# Reading Mutations in a Nanobody Interface: A Worked Example

The target is a VOC domain-containing protein from Paenibacillus, and the binder is a nanobody.

Target sequence: MMNEKEATLIKPELGGYFLYVRDLKKAIQMYCSLFEFPVKEEEVLFGHLYFMPNGIIIDSNDMEGRPIPEWLPVSLKLSTTDINTAFNYVQELGFNIVYGIDRSPIVSWFLFKDPDGNTLMMCEDHK

Starting nanobody sequence: DVQLQASGGGSVQAGGSLRLSCVASQNILDFSLMGWYRQVPGSQRERVALIVGDRIEYAGSVEGRFTISRDNAKNSIYLQMNNLKPEDSAVYYCRAWRGRDYWGQGTQVTVSS

Co-folded model of the target and the binder:
């Protein structure tokens, strides 16, 4: 007998995460470098969308004229195997540090932001 | 997990037609993006045709000759390729995206002059 699992109305898996930016080309270069993905500018769709392999959708739609916030709450948590190298790397790529490295026996982390004010956390789990 | 099975490739003379199919292992409406890429050995894959929601985008080199479509009941997308040219010879791959990329194994298209 087929296992008749009713389809859920809302799928529990995330379909993607919209990351809103003002300068699409610059953002694609920064985030592709951050994740070590090749930059494929020809993959821009409809003049404003870029689908990254890891579930991020970079989108410049409706961002013109919006003021850049001074800060926002953390919306994305990233992982690294080396918090010190990651700390230097994000700054080299054009991100700004919001909160420097906090170290504990189980986790080290810092906060950084992109030019559009999107705030991210970088974590190294020491488990 | 997600499986994409591409088929319908083959050999055809210039001016001919082929229809490619890509069958997904789950409901194709779950994907934010689906479509076709092609690759000639030694080159990067290039976009051929994509469906994003109800919007479609074609590469300029195929517009007017190729048509992408979908059949939700068969969990499939198609690429109808008309007026084929030797330059269209490549391995054609289907792509689906929902939180990450999924790629099919590809199907060879060979157009002889």
């Amino acid at each position: 007998m087929m296992n008749e699992k009713e389809a859920t109305l809302i799928k529990p898996e995330l379909g993607g995460y919209f990351l809103y930016v003002r300068d699409l080309k610059k953002a694609i270069q920064m985030y592709c470098s951050l994740f070590e993905f090749p930059v494929k500018e020809e993959e821009v769709l409809f003049g404003h969308l870029y689908f990254m392999p890891n579930g991020i959708i970079i989108d410049s739609n409706d961002m013109e004229g919006r003021p850049i916030p001074e800060w926002l709450p953390v919306s994305l948590k990233l992982s690294t195997t080396d918090i010190n190298t990651a700390f230097n790397y994000v700054q080299e790529l054009g991100f700004n540090i919001v909160y420097g490295i906090d170290r504990s026996p189980i986790v080290s982390w810092f906060l950084f932001k992109d030019p559009d004010g999107n705030t991210l956390m970088m974590c190294e789990d020491h488990k | 997990d997600v499986q994409l099975q591409a088929s319908g490739g083959g050999s055809v003379q210039a001016g001919g037609s082929l229809r490619l199919s890509c069958v997904a292992s789950q409901n194709i409406l779950d994907f934010s993006l689906m479509g076709w890429y092609r690759q000639v050995p030694g080159s990067q894959r290039e976009r051929v045709a994509l469906i994003v929601g109800d919007r479609i985008e074609y590469a300029g080199s195929v517009e007017g000759r190729f048509t992408i479509s979908r059949d939700n009941a068969k969990n499939s997308i198609y690429l109808q390729m008309n007026n084929l040219k030797p330059e269209d010879s490549a391995v054609y791959y289907c792509r689906a995206w929902r939180g990450r990329d999924y790629w099919g194994q590809g199907t060879q298209v060979t157009v002889s002059s």

All the structures and binding outcomes described here were computed by models; none was measured in a laboratory.

## 1. L50V

Residues are numbered sequentially along each chain as shown. The first candidate carried the mutation L50V in CDR2 of the nanobody. In the starting design, the binder's L50 packed against L45 of the target, one greasy side chain against another.

The candidate scored above the parent, so V50 was carried forward. The new valine still packed against the target's L45, while the binder's Y37, in the framework, lost its hydrogen bond to the target's E43. Valine is smaller than leucine but equally nonpolar, which may suit this spot, though the contacts alone do not account for the gain.

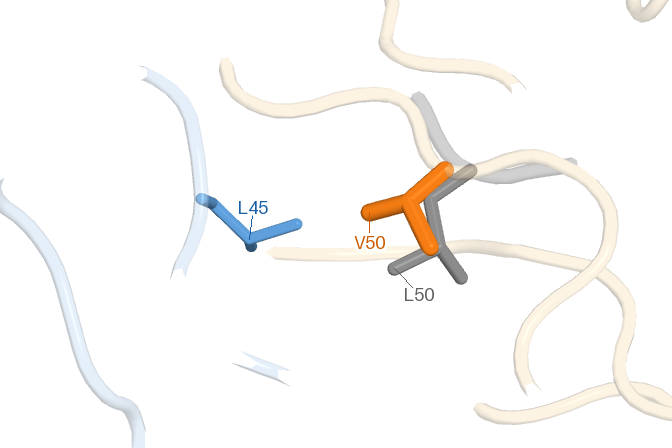
L50V beside the target's L45, with the old side chain in gray, the new one in orange and the target's residues in blue. In every panel, a dashed line is a polar contact in that particular model; some don't hold up in repeat predictions, and the text doesn't count them.

## 2. E57Y with D101H

This candidate combined two mutations, E57Y in CDR2 and D101H in CDR3. In the parent, the binder's E57 packed against the target's L45 and F46, and its side chain hydrogen-bonded to the backbone of F46. The binder's D101 made only light contact with the target's P53.

The pair scored far below the parent, which was kept. The model no longer placed the nanobody on the target with any confidence, so there were no new contacts to read. Tyrosine replaced a charged side chain with a bulkier aromatic one, and histidine removed a negative charge; either change, or both, could have contributed.

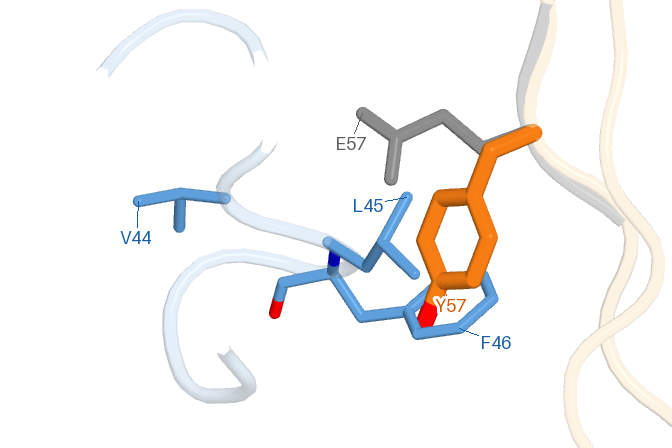
E57Y laid onto the earlier design's pose, near the target's V44, L45 and F46.

## 3. E57F with G99L

The next candidate joined E57F in CDR2 to G99L in CDR3. The binder's E57 held the position just described, against L45 and F46 of the target. G99 worked through its backbone, which hydrogen-bonded to the backbones of the target's G15 and G55.

Again the score fell far below the parent's, and the parent stayed in place. No trustworthy placement was predicted for the complex. Phenylalanine cannot make the side-chain hydrogen bond that glutamate made, and leucine adds bulk where glycine had none, but this candidate cannot say how much each mutation mattered.

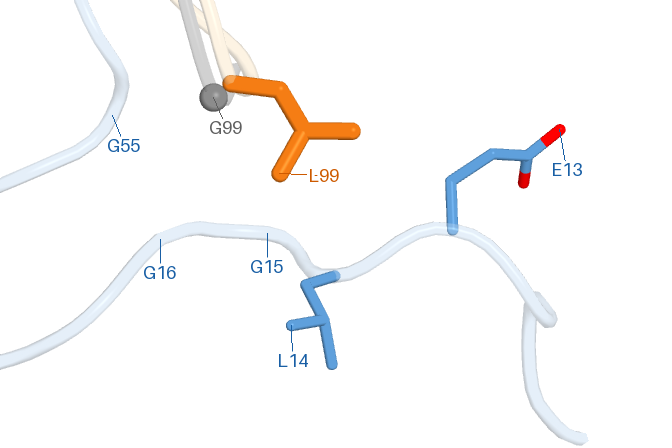
G99L laid onto the earlier design's pose, near the target's E13, L14, G15, G16 and G55.

## 4. L33W

Here a single mutation, L33W, was made in CDR1. The parent's L33 packed against F51, a strand residue of the target.

The candidate scored below the parent and was not adopted. The new W33 kept the contact with the target's F51 and added one with L45. Its neighbors in the binder lost ground, however: V52 no longer packed against F51, and E57 no longer packed against L45. A likely reading is that the larger tryptophan gained its surface at the expense of the side chains around it.

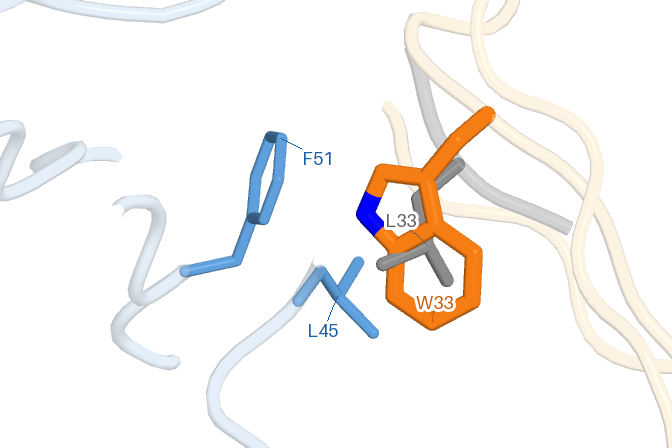
L33W beside the target's L45 and F51.

## 5. V52S

The mutation V52S lay in CDR2. The parent's V52 was a small nonpolar residue packed against two aromatic side chains of the target, F46 and F51.

No real difference in score separated the candidate from the parent, and the parent was retained. S52 still packed against the target's F46 but gave up F51. Elsewhere, the binder's L33 picked up a contact with the target's L45. Serine is more polar than valine and offers less greasy surface, so a loss might have been expected; the new contact made by L33 may have offset it.

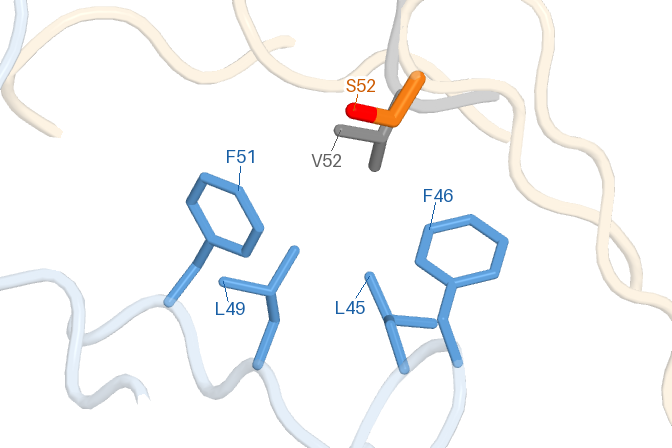
V52S near the target's L45, F46, L49 and F51.

## 6. R55I

This candidate carried R55I, also in CDR2. In the parent, the binder's R55 did two jobs: it packed against the target's F46 and hydrogen-bonded to the target's H48.

The outcome was a score below the parent's, and arginine was kept. I55 still packed against F46, but the hydrogen bond to H48 was gone. The binder's W97 gained a contact with the target's G15, while E57 lost its packing on L45. Isoleucine's side chain has no hydrogen-bonding group, so the lost polar contact is the probable cause.

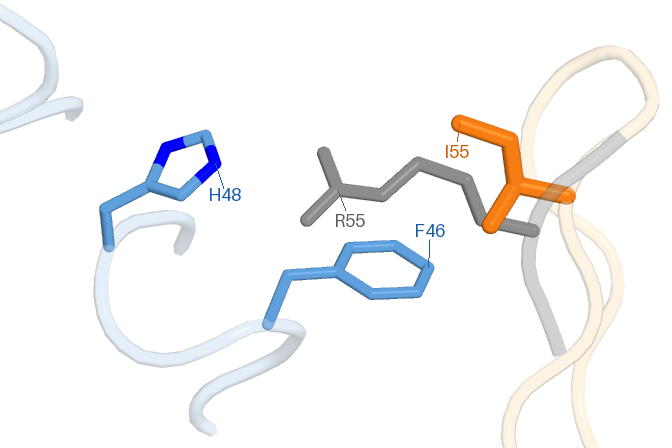
R55I beside the target's F46 and H48.

## 7. W97M

W97M replaced the large aromatic residue of CDR3. The parent's W97 packed against the target's G16, F51, G55 and I57, and its side chain also hydrogen-bonded to the backbone of M52.

The candidate scored below the parent, and W97 remained. M97 packed against the target's F51 and P53 only. Some hydrogen bonds to the target's backbone did appear nearby: from the side chain of the binder's S32 to G15, and from the backbones of G99 and D101 to L14 and P53. G99 meanwhile lost its bond to G55. Methionine is nonpolar but lacks tryptophan's broad ring and its hydrogen-bonding group, and the new bonds apparently did not make up for that.

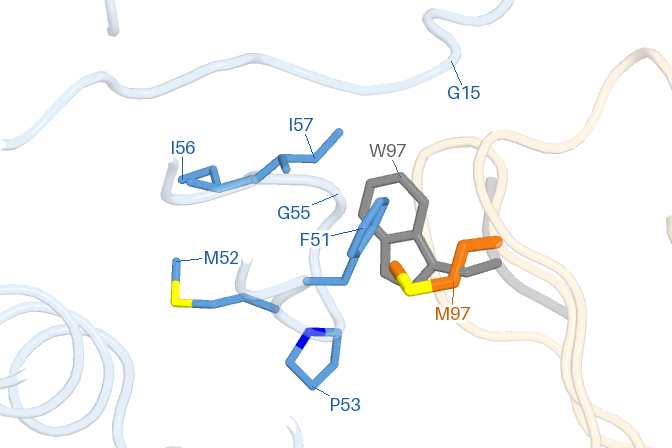
W97M among the target's G15, F51, M52, P53, G55, I56 and I57.

## 8. E57Y

This candidate tested E57Y by itself. As before, the parent's E57 packed against the target's L45 and F46 and hydrogen-bonded through its side chain to the backbone of F46.

The score was far below the parent's, and E57 stayed. Once more the model gave no reliable placement of the nanobody. The single mutation was therefore enough to produce a large predicted loss without D101H, whose own effect remains unknown. The likeliest reason is that a bulky aromatic ring does not substitute for glutamate's smaller, charged side chain here.

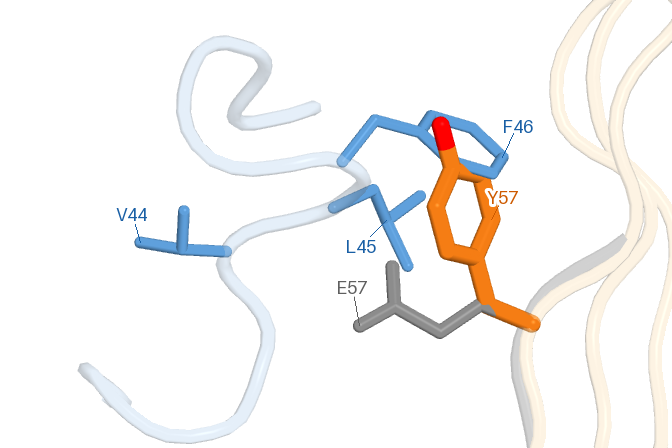
E57Y, as a single mutation, laid onto the earlier design's pose near the target's V44, L45 and F46.

## 9. R100K

R100K exchanged one positively charged residue for another in CDR3. The parent's R100 made only glancing contact with the target's P53 and G55.

The two designs scored about level, so the parent was left unchanged. K100 touched the same target residues just as lightly. Both side chains are long, flexible and positively charged, and a swap between them at a loosely engaged position would be expected to change little.

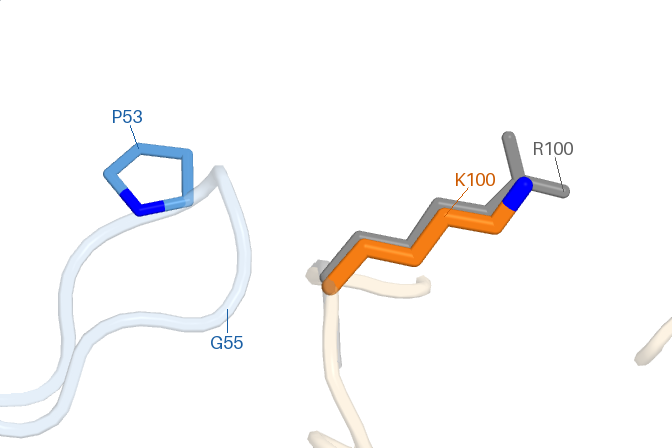
R100K near the target's P53 and G55.

## 10. S32L with G99N

Two mutations came together here, S32L in CDR1 and G99N in CDR3. The parent's S32 lay lightly against the target's G15 and F51. Its G99 hydrogen-bonded, backbone to backbone, with the target's G15 and G55.

The pair scored above the parent, and both mutations were carried forward. L32 now packed firmly against G15 and F51, while N99 kept both backbone hydrogen bonds. Leucine's larger nonpolar side chain offers a plausible source of improvement beside F51, but the mutations were not tested apart, so the gain belongs to the pair.

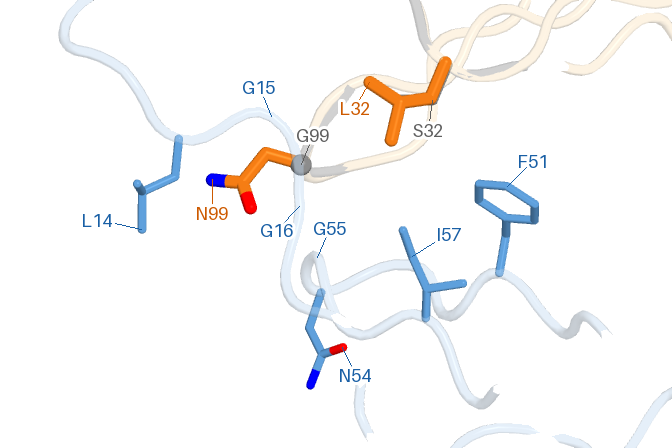
S32L and G99N near the target's L14, G15, G16, F51, N54, G55 and I57.

## 11. R98K

The mutation R98K was made in CDR3 of the new parent. There, the side chain of the binder's R98 hydrogen-bonded to the backbone of the target's E13 and packed against G15.

The candidate matched the parent closely in score, and R98 was retained. K98 lost the hydrogen bond and only brushed the target's L14 and G15, while the binder's L32 lost its packing on G15. These contacts look weaker, yet the score did not follow them. Lysine's preserved positive charge, close to the acidic E13, may be part of the explanation.

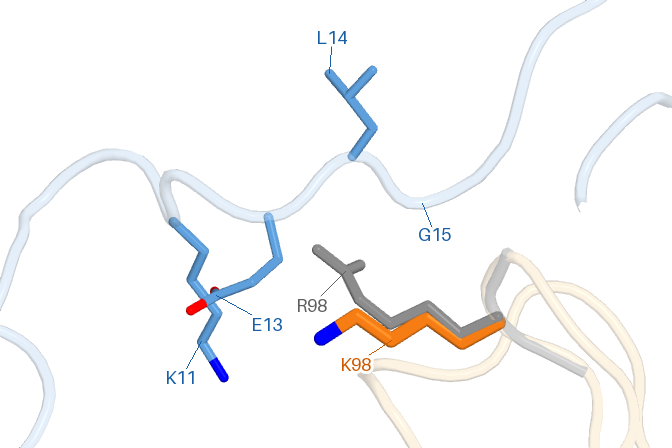
R98K near the target's K11, E13, L14 and G15.

## 12. R100G

R100G removed an entire side chain from CDR3. The parent's R100 did little at the interface beyond touching the target's P53.

This candidate scored above the parent, and G100 was carried forward. The glycine lay lightly along the target's M52, P53, N54 and G55. Nearby, the binder's W97 gained packing on I56, though N99 lost its backbone hydrogen bond with G55. Removing a long, charged side chain that was doing little may have let the loop sit better. That would fit the earlier R100K result, since lysine keeps both the length and the charge.

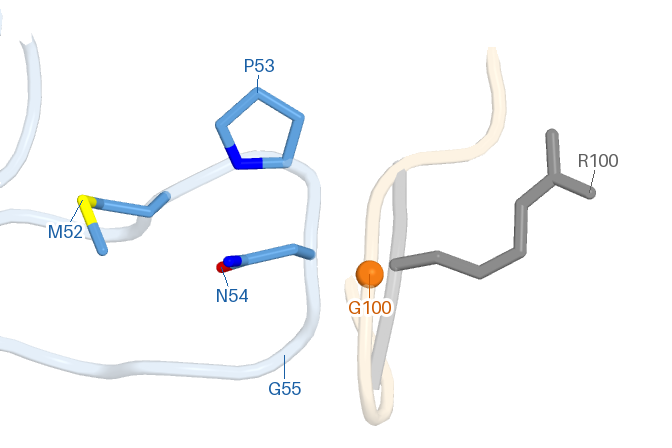
R100G near the target's M52, P53, N54 and G55.

## 13. D101E

D101E lengthened an acidic side chain in CDR3 while keeping its charge. The parent's D101 had only slight contact with the target's P53.

The score was essentially unchanged, and D101 was kept. E101 did pack more fully against P53, as its extra length would allow. That added contact brought no predicted benefit, a reminder that more contact does not always mean a better design.

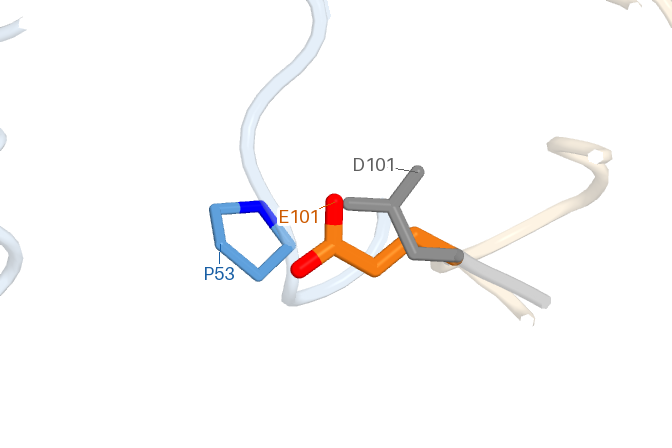
D101E beside the target's P53.

## 14. R98A with D101V

This candidate paired R98A with D101V, both in CDR3. The parent's R98 hydrogen-bonded through its side chain to the backbone of the target's E13 and packed against E13 and G15. D101 again only grazed P53.

The pair scored below the parent, which was retained. A98 merely touched G15, while V101 packed against P53. The binder's L32 lost its contact with G15, and R95 exchanged a hydrogen bond to the backbone of the target's F51 for a salt bridge with E43. Alanine is too short and nonpolar to replace what R98 did, a likely contributor, but D101V also removed a charge and its share cannot be separated.

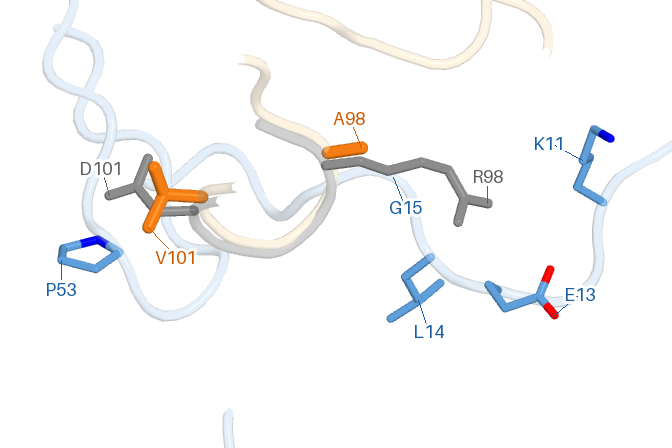
R98A and D101V near the target's K11, E13, L14, G15 and P53.

## 15. R95K

R95K was another exchange of like charges in CDR3. In the parent, the side chain of R95 hydrogen-bonded to the backbone of the target's F51.

Neither design had a meaningful advantage in score, and the parent stood. K95 made no lasting contact with the target, but the binder's Y37 formed a hydrogen bond with the target's E43. That new bond may have compensated for the one lost.

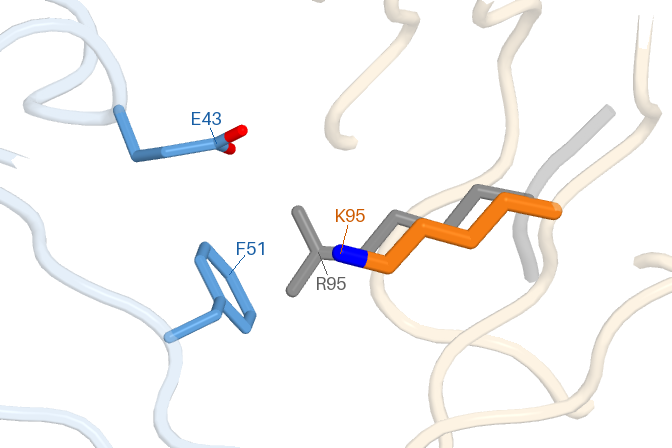
R95K near the target's E43 and F51.

## 16. R55I

R55I was now tried in the current parent, which also carried V50, L32, N99 and G100. Its R55 still packed against the target's F46 and hydrogen-bonded to H48.

The candidate scored below this parent too, and R55 was kept. I55 held on to F46 but again lost H48, and the binder's W97 lost its packing on I56. The same mutation had now failed to help in two different parents, which strengthens the inference that the polar contact with H48 matters more than additional greasy character.

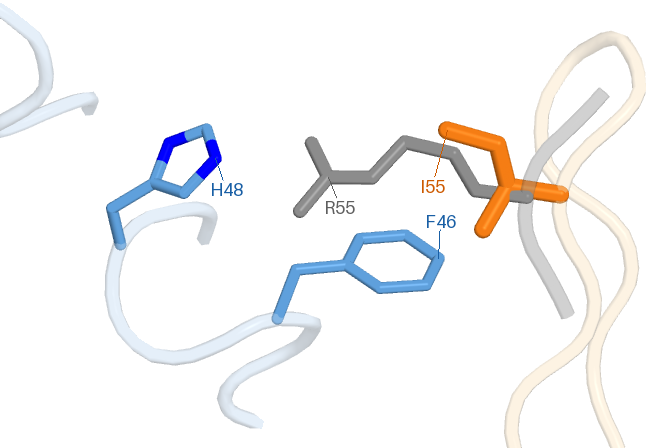
R55I, in the later parent, beside the target's F46 and H48.

## 17. R98G

R98G stripped the side chain from position 98 altogether. The parent's R98 hydrogen-bonded to the backbone of the target's E13 and packed against E13 and G15.

The candidate scored far below the parent and was set aside. G98 only touched G15. Other binder contacts went as well: L32 no longer packed on G15, R95 lost its hydrogen bond to the backbone of F51, and N99 lost its backbone hydrogen bond with G15. Glycine has neither reach nor charge, whereas the well-tolerated lysine had both, so these are probably what position 98 needs.

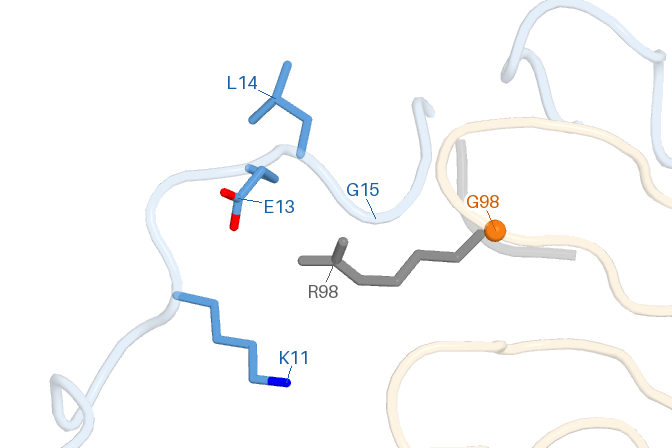
R98G near the target's K11, E13, L14 and G15.

## 18. R95K with D101E

The final candidate combined R95K and D101E in CDR3. The parent's R95 hydrogen-bonded to the backbone of the target's F51, and D101 lightly touched P53.

The combination scored about the same as the parent, which was not replaced. K95 came only lightly against the target's E43, while E101 packed against P53. Each mutation preserves charge, and each had been neutral alone, so the combined result is unsurprising.

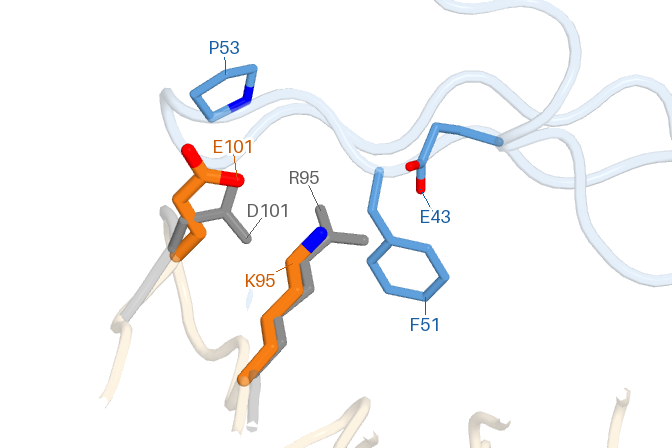
R95K and D101E near the target's E43, F51 and P53.

## The overall best design

The best design was the parent that emerged from the twelfth candidate, carrying L50V, S32L, G99N and R100G. It scored far above the starting design, and its interface was predicted with confidence.

Final nanobody sequence: DVQLQASGGGSVQAGGSLRLSCVASQNILDFLLMGWYRQVPGSQRERVAVIVGDRIEYAGSVEGRFTISRDNAKNSIYLQMNNLKPEDSAVYYCRAWRNGDYWGQGTQVTVSS

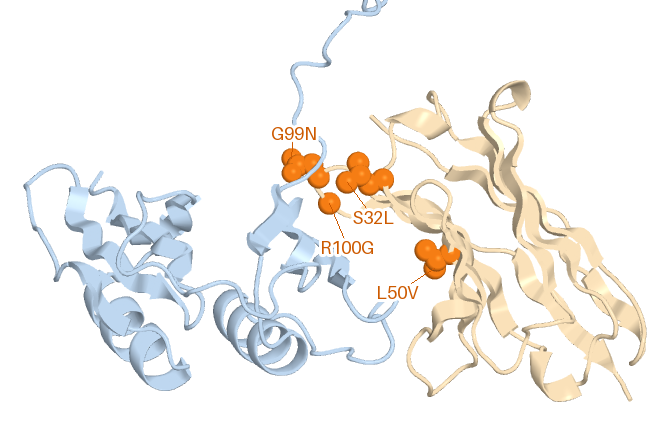
The whole final complex, with the target in pale blue, the nanobody in pale orange, and the side chains that differ from the start shown as orange spheres.

## What this target wants from a binder

The predictions favor a nanobody that covers the target's greasy patch, built around L45, F46 and F51, while meeting the polar groups at its edges.

At the center, position 97 favors tryptophan, which spans G16, F51, G55, I56 and I57 and also hydrogen-bonds to the backbone of M52; methionine fared worse. Position 33 favors leucine over the bulkier tryptophan. Position 50 favors a compact nonpolar residue, with valine preferred to leucine. Position 52 is more forgiving, since valine and serine scored alike. Leucine at 32 and asparagine at 99 are favored as a pair, their separate effects unknown.

Polar needs are just as specific. Position 57 favors glutamate: tyrosine alone brought a large loss, and phenylalanine failed in combination with G99L. Position 55 favors arginine, which can both pack on F46 and hydrogen-bond to H48. Position 98 favors a long, positively charged side chain; lysine was tolerated, glycine was not, and alanine did poorly alongside D101V. Position 95 accepts arginine or lysine.

At the rim, position 100 favors glycine over a long charged residue, and position 101 accepts either aspartate or glutamate. Histidine and valine there appeared only in poorly scoring pairs, so their own effects remain open.

The changes to avoid are therefore an aromatic residue at 57, extra bulk at 33, a purely greasy side chain at 55, and the loss of reach and charge at 98. Added contact is not a reliable guide by itself: W33 and E101 both gained some, and neither improved the predicted result.